# Nanobody design against a Eubacteriales helix-turn-helix protein

The target was a helix-turn-helix domain-containing protein from Eubacteriales, possibly just one domain of it. The site spanned helices and adjoining loops, with hydrophobic side chains beside charged and polar ones.

Target sequence: MYYDAIETGRRIQKLRKGKGLTQEQLASLLKVTDRHIRSVESGERNASIDLLVSLSDIFNVSLDYLILGKQTRKQMKEEIHAMLENLSAMVERL

Starting nanobody: QVQLVETGGGLVQPGGSLRLSCTASGFTFEEYSMTWYRQAPGKQRELVAVISGRTGIANYTDSVRGRFTISRDNTKNMVYLQMNSLKPEDTAVYYCNVGFGNSWGQGTQVTVSS

Predicted starting complex, target first:
């Protein structure tokens, strides 16, 4: 297995957007620059261990998810629930 | 079912203090980080503070760092927000959240007015 900075960055971006945070707001919370968050989310820079641990705590997700993309049963249930809510909202707009 | 109930809001003068409380149920409270958000009229909900379930370490946005303190009591399933040196821009409805489920409470109104 190897570290995939692009995929880890994509997962970080997905979680940030799911919390309704801008890159600037997340950077403020973590005491880093918004440029640094942008670089990590794009995969241009690797996330540090300290950053990954902080994100794991803030988002209530495992390091295995952030680093390797391994989803827990709980995370999968949450994604399925979100998909169902989106589908229901689409139906209501018909 | 996840339930979150916020209390402790009110009207205060600039420079005043308030302590918000959040009672949590329906999940293993001590395993998860707890977050305070706030939403001013006409604005998007914004994150204010988070406290780690695993370590108890707190993090804050710049707008509140040094003025607000988040804490938790795992024996009572409660999270708190001590708000000092309040400013008019802190006026908002405050919510606690765990980040999963459809779990938003009613929130508690904080109004800072001279």
């Amino acid at each position: 297995m190897y570290y995939d900075a692009i995929e880890t960055g994509r997962r970080i971006q997905k979680l940030r957007k799911g919390k309704g945070l801008t890159q600037e707001q997340l950077a403020s919370l973590l005491k880093v620059t918004d440029r640094h968050i942008r670089s990590v989310e794009s995969g241009e820079r690797n996330a540090s261990i300290d950053l990954l641990v902080s994100l794991s705590d803030i988002f209530n997700v495992s390091l295995d998810y952030l680093i390797l993309g391994k989803q827990t049963r709980k995370q999968m249930k949450e994604e399925i629930h979100a998909m169902l809510e989106n589908l229901s909202a689409m139906v209501e707009r018909l | 079912q996840v339930q979150l109930v916020e209390t402790g809001g009110g009207l205060v003068q600039p420079g005043g203090s308030l302590r918000l409380s959040c009672t949590a149920s329906g999940f293993t409270f001590e395993e998860y980080s707890m977050t305070w958000y706030r939403q001013a009229p006409g604005k998007q909900r914004e994150l204010v503070a988070v406290i780690s379930g695993r370590t108890g370490i707190a993090n804050y946005t710049d707008s509140v760092r040094g003025r607000f303190t988040i804490s938790r009591d795992n024996t009572k399933n409660m999270v708190y927000l001590q708000m000092n040196s309040l400013k008019p821009e802190d006026t908002a409805v405050y919510y606690c959240n765990v980040g999963f489920g459809n779990s938003w409470g009613q929130g508690t109104q904080v109004t800072v007015s001279s």

Numbering runs sequentially along each chain rather than following an antibody scheme. All structures and binding outcomes here were computed, not measured.

Initially, binder L47 and V50 lay against a hydrophobic patch formed by target L21, L29 and I58. Binder S33 and S52 hydrogen-bonded to target D57, while framework D62 and R65 reached target S28. Each round edited the reference, meaning the best design so far.

## 1. Y32→W and F100→Y

The edits Y32→W in CDR1 and F100→Y in CDR3 came out behind in the prediction and were dropped. Binder Y32 had rested against target N60 and K74, and binder F100 against target E78. The variant could not be placed reliably, so the effect of either larger side chain remained unknown.

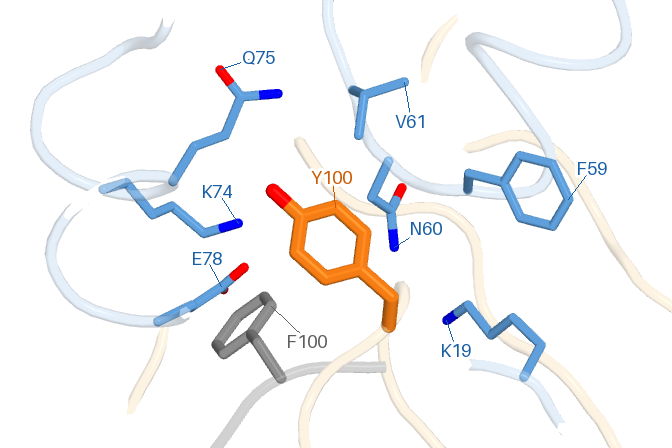
F100→Y overlaid on the reference pose near target N60, K74 and E78, with the old side chain gray, the new one orange and target residues blue. Each close-up shows one of several predicted models, with close polar atoms joined by dashes; the text follows the consensus of the predictions, so the two can differ.

## 2. S52→G and I57→T

Together, S52→G and I57→T in CDR2 were expected to help, and both entered the reference. Glycine gave up the serine's hydrogen bond to target D57, and threonine only grazed that aspartate, where isoleucine had made no lasting contact.

The pose shifted, however. The backbone of binder R54 gained a bond to target D57, and binder S33 switched from the backbone of target D57 to that of I58. Binder L47 lost contact with target L21, and binder V98 with target N60. Smaller side chains may have let the loop settle around the aspartate.

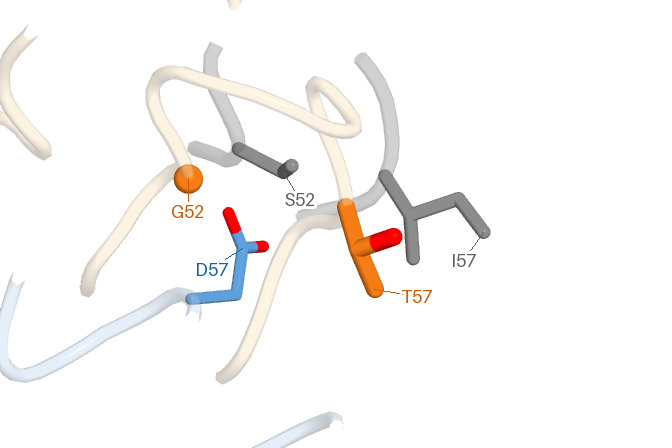
S52→G and I57→T beside target D57.

## 3. G53→H and T57→N

Pairing G53→H with T57→N in CDR2 left the prediction about level, and the reference stood. Histidine bonded to target N60 and, through its backbone, to target D57, which glycine had only brushed. Asparagine stayed as peripheral as threonine. Binder T55 lost its packing and backbone bond to target D57, perhaps cancelling the gains.

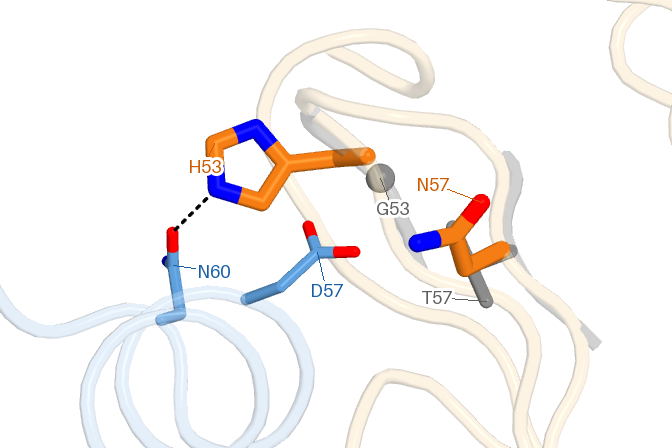
G53→H and T57→N with target D57 and N60.

## 4. Y32→Q and T55→N

Y32→Q in CDR1 with T55→N in CDR2 was computed to be favorable, giving a new reference. Tyrosine had packed against target N60 and bonded to target E78, whereas glutamine hydrogen-bonded to N60. Asparagine kept threonine's packing and backbone bond to target D57 but lost its side-chain bond.

Binder T57 now bonded to target D57 through both backbone and side chain, though binder F100 left target I58. Better placement of donors around the carboxylate may explain the gain, which could not be assigned to either edit alone.

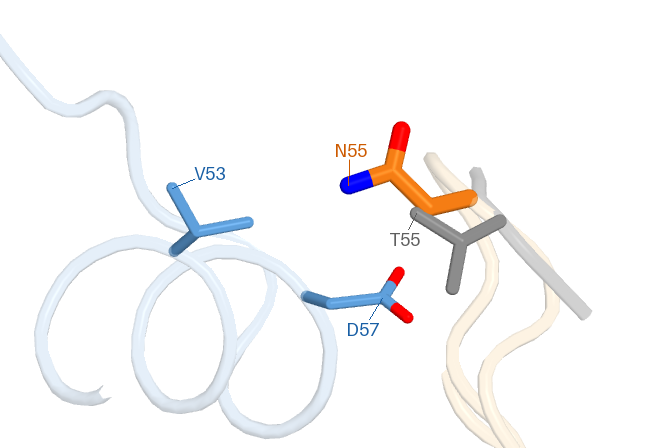
T55→N near target V53 and D57.

## 5. V50→N

The CDR2 edit V50→N was expected to hurt and was discarded. Asparagine still touched target L29 and I58, as valine had, and binder L47 gained contact with target Q25. The likely cost was chemical: an amide pressed against hydrocarbon sheds water without finding new hydrogen-bond partners.

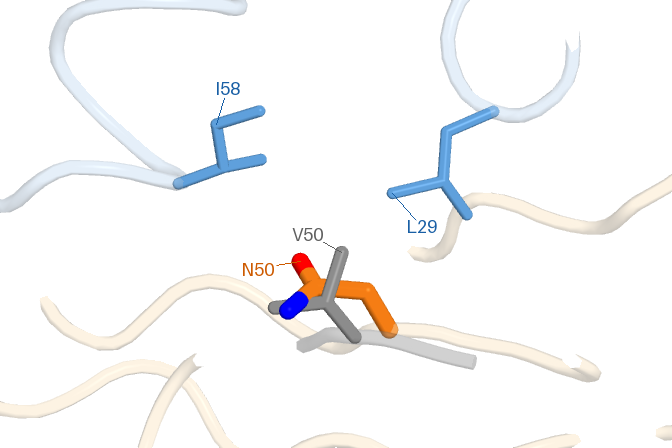
V50→N against target L29 and I58.

## 6. G52→N and G53→L

With G52→N and G53→L in CDR2, the design fell behind the reference in the prediction. Asparagine added a bond to the backbone of target D57, but leucine lost the backbone bond that G53 had made to that residue. Binder R54 and N55 lost theirs too, although N55 gained a side-chain bond. The added bulk probably disturbed the loop's fit around the aspartate.

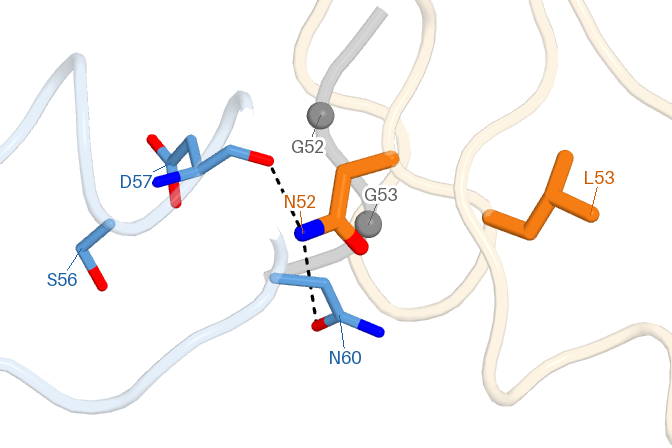
G52→N and G53→L near target S56, D57 and N60.

## 7. N55→G

On its own, N55→G in CDR2 was computed to be unfavorable, so asparagine stayed. Glycine preserved the backbone bond to target D57 but had no side chain to pack against it. Lost packing, or a floppier loop, could account for the result.

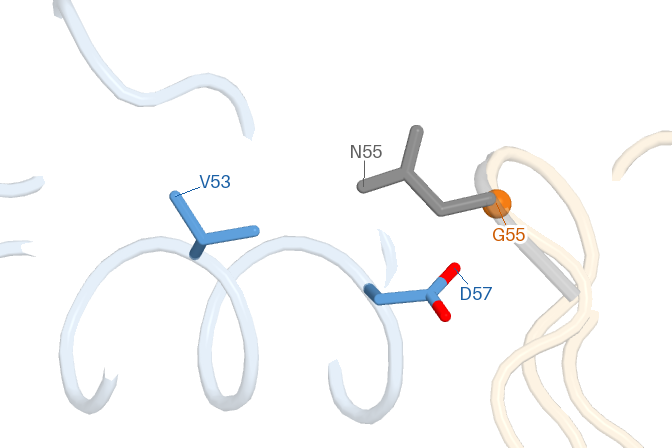
N55→G beside target V53 and D57.

## 8. G52→K

G52→K in CDR2 came out far behind in the prediction and was rejected. Glycine had sat at the edge of contact with target D57, and with lysine no dependable pose emerged. A positive charge might seem suited to an aspartate, but there was probably no room for such a long side chain.

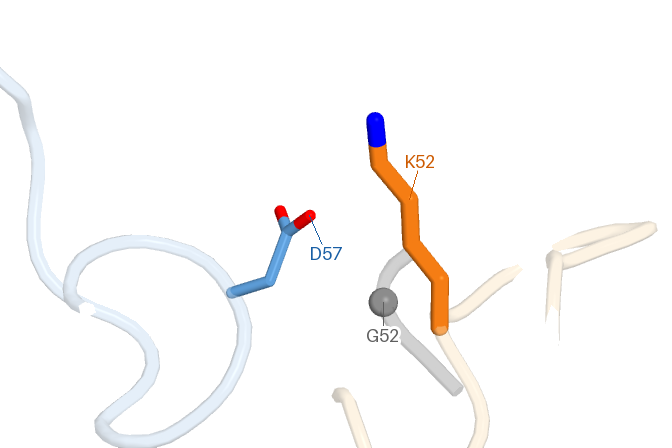
G52→K next to target D57.

## 9. R54→I and T57→I

The CDR2 edits R54→I and T57→I were computed to be roughly neutral and were not kept. Arginine had bonded to target N60 and packed against D57 and V61, whereas I54 packed only against N60. Binder I57 replaced threonine's side-chain bond to target D57 with packing. Both positions retained their backbone bonds to the aspartate, suggesting that these mattered more than the side chains.

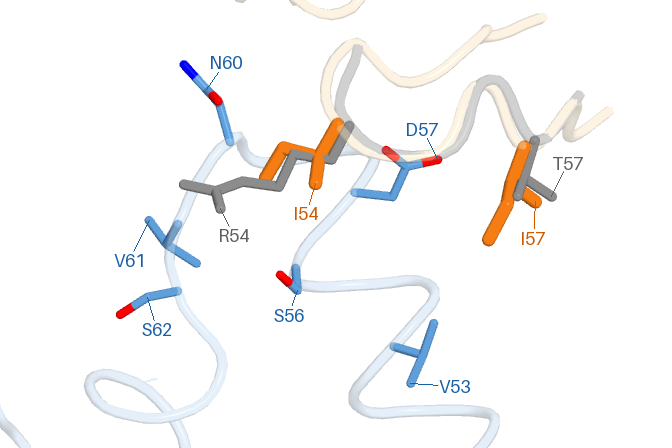
R54→I and T57→I with target D57, N60 and V61.

## 10. G52→D and F100→Y

Combining G52→D in CDR2 with F100→Y in CDR3 was expected to hurt badly, and the reference was retained. Binder G52 had bordered target D57, while binder F100 had nestled among target K19, L21, L29 and F59. The variant gave no trustworthy pose. Repulsion between aspartates and a hydroxyl in a largely nonpolar pocket were both plausible causes.

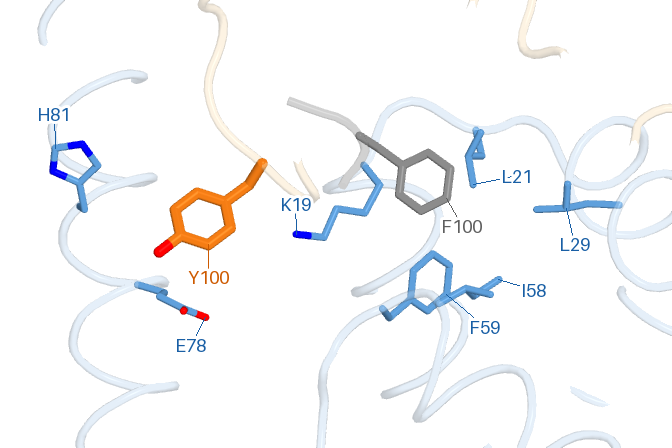
F100→Y overlaid on the reference pose among target K19, L21, L29 and F59.

## 11. N55→W and F100→Y

N55→W in CDR2 plus F100→Y in CDR3 came out behind in the prediction, and neither was adopted. Tryptophan kept the backbone bond and packing at target D57 and spread onto target V53 and S56. Tyrosine touched only target K19, losing phenylalanine's contacts with L21, L29 and F59. That loss may have outweighed the tryptophan's wider footprint.

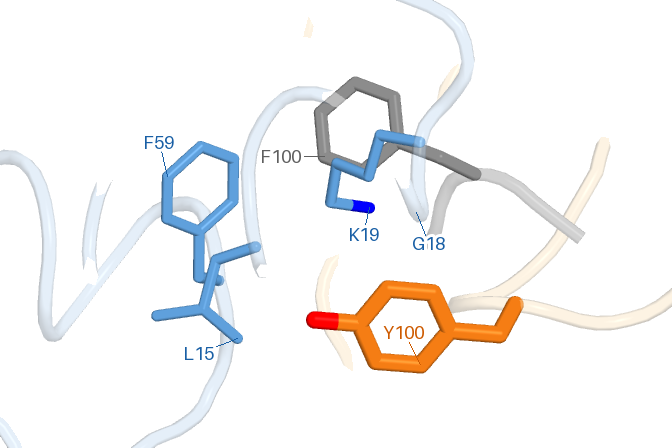
F100→Y near target K19 and F59, with the reference binder overlaid on the variant's pose.

## 12. G53→Y and F100→L

G53→Y in CDR2 and F100→L in CDR3 were computed to be strongly unfavorable together and were set aside. Binder G53 had made a backbone bond to target D57, and binder F100 had filled the pocket by target F59. With no credible pose, crowding in CDR2 could not be distinguished from poorer filling of that pocket.

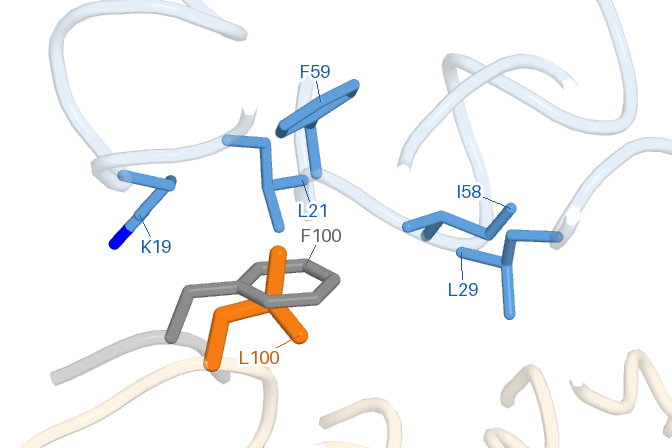
F100→L among target K19, L21, L29, I58 and F59.

## 13. G52→S and F100→Y

The prediction put G52→S in CDR2 with F100→Y in CDR3 far behind the reference. No reliable model showed what became of the contacts near target D57 and F59. Serine had been accommodated in the starting design, so either the edited loop no longer suited it or it combined poorly with the tyrosine.

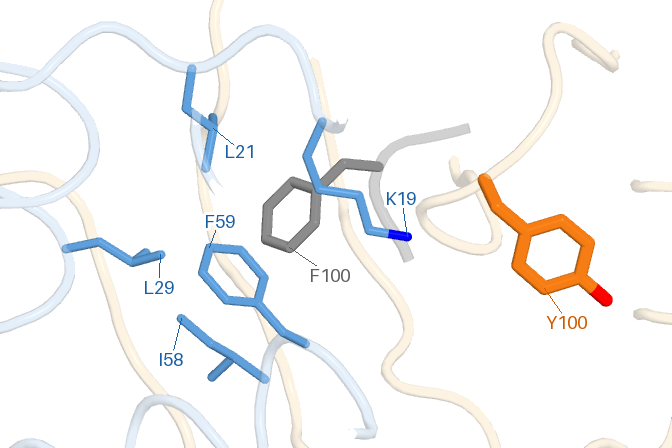
F100→Y overlaid on the reference pose beside target K19, L21, L29, I58 and F59.

## 14. E31→S and R54→I

E31→S in CDR1 with R54→I in CDR2 was expected to make little difference, leaving the reference unchanged. Serine kept glutamate's backbone bond to target N60. Isoleucine lost arginine's side-chain contacts but held the backbone bond to target D57, and binder G53 gained a bond to that residue's backbone. Both positions appeared to work mainly through their main chain.

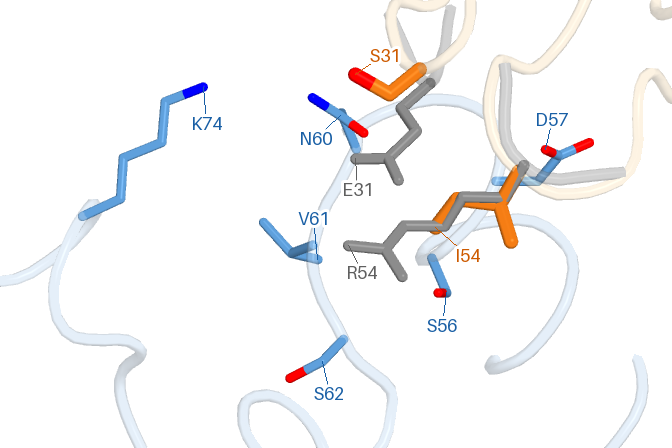
E31→S and R54→I near target D57, N60 and V61.

## 15. F29→V

The single CDR1 edit F29→V came out ahead in the prediction and became the reference. Neither side chain made steady contact with the target. Elsewhere, binder S33 and G53 gained bonds to the backbone of target D57, and binder R54 bonded to target S56, while S33 stopped packing against target I58. The effect was presumably indirect, perhaps through repacking beneath CDR1.

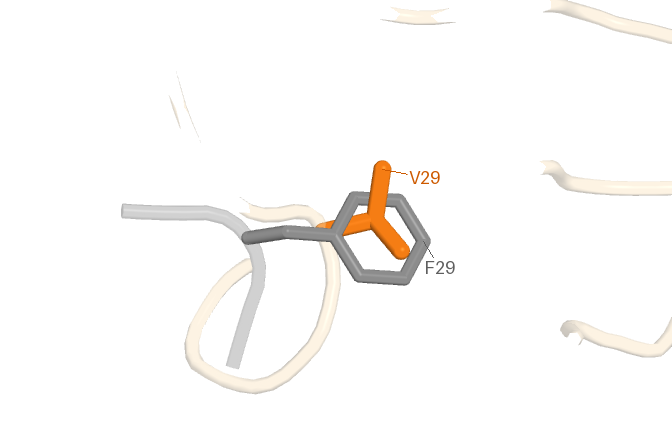
F29→V, with no target residue close enough to draw.

## 16. G99→A

G99→A in CDR3 was expected to hurt considerably and was not carried forward. Glycine had made no persistent target contact. Alanine added a backbone bond to target K19, and binder N59 gained packing against target I58, but binder S33 lost its bond to the backbone of target D57. These changes hardly explained so large a drop. CDR3 may have needed a backbone shape that glycine adopts more easily.

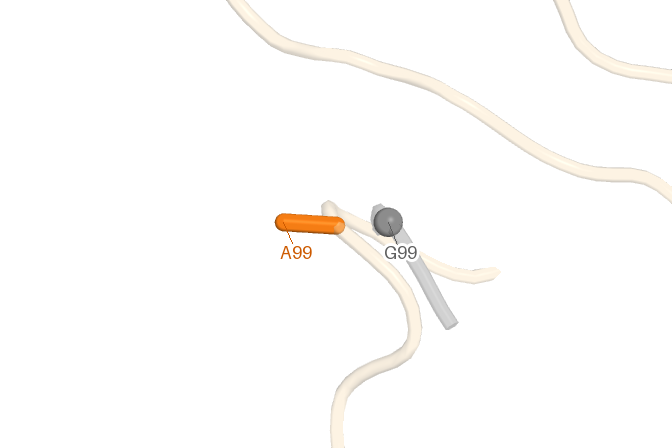
G99→A, with no target residue within drawing range.

## What the target wants from a binder

The best design came from round 15 and carried F29→V, Y32→Q, S52→G, T55→N and I57→T. It finished far ahead of the start in the prediction, with moderate confidence in its interface.

Final nanobody: QVQLVETGGGLVQPGGSLRLSCTASGFTVEEQSMTWYRQAPGKQRELVAVIGGRNGTANYTDSVRGRFTISRDNTKNMVYLQMNSLKPEDTAVYYCNVGFGNSWGQGTQVTVSS

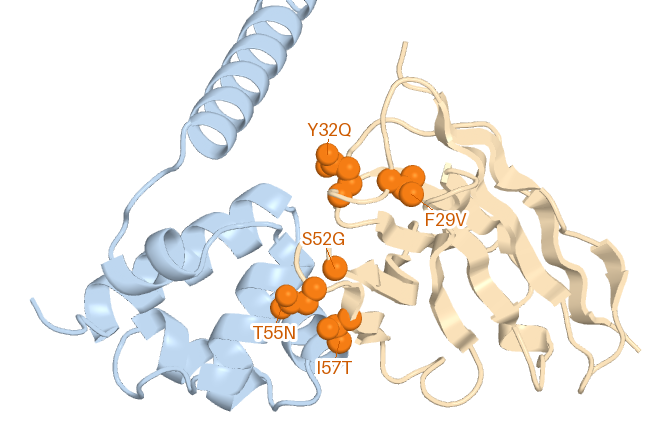
The final complex, with the target pale blue, the binder pale orange and side chains that differ from the start as orange spheres.

The predictions favored wrapping target D57 in backbone hydrogen bonds from binder positions 53 to 57. Glycine suited position 52, and asparagine outperformed glycine at 55, while the side chains at 31, 54 and 57 seemed more forgiving. Binder S33 bonded to the backbone of target D57 and I58. Framework D62 and R65 held target S28, though they were never varied.

On the hydrophobic patch, the predictions favored nonpolar V50 against target L29 and I58, and F100 against target K19, L21 and F59. Every design that replaced F100 fell behind, although each carried a second edit. Away from direct contact, the smaller valine was preferred at binder position 29.

The predictions argued against bulk or charge at binder position 52, a polar amide at 50 and even alanine at 99. New side-chain contacts offered no predicted gain when they came at the expense of the backbone bonds around target D57.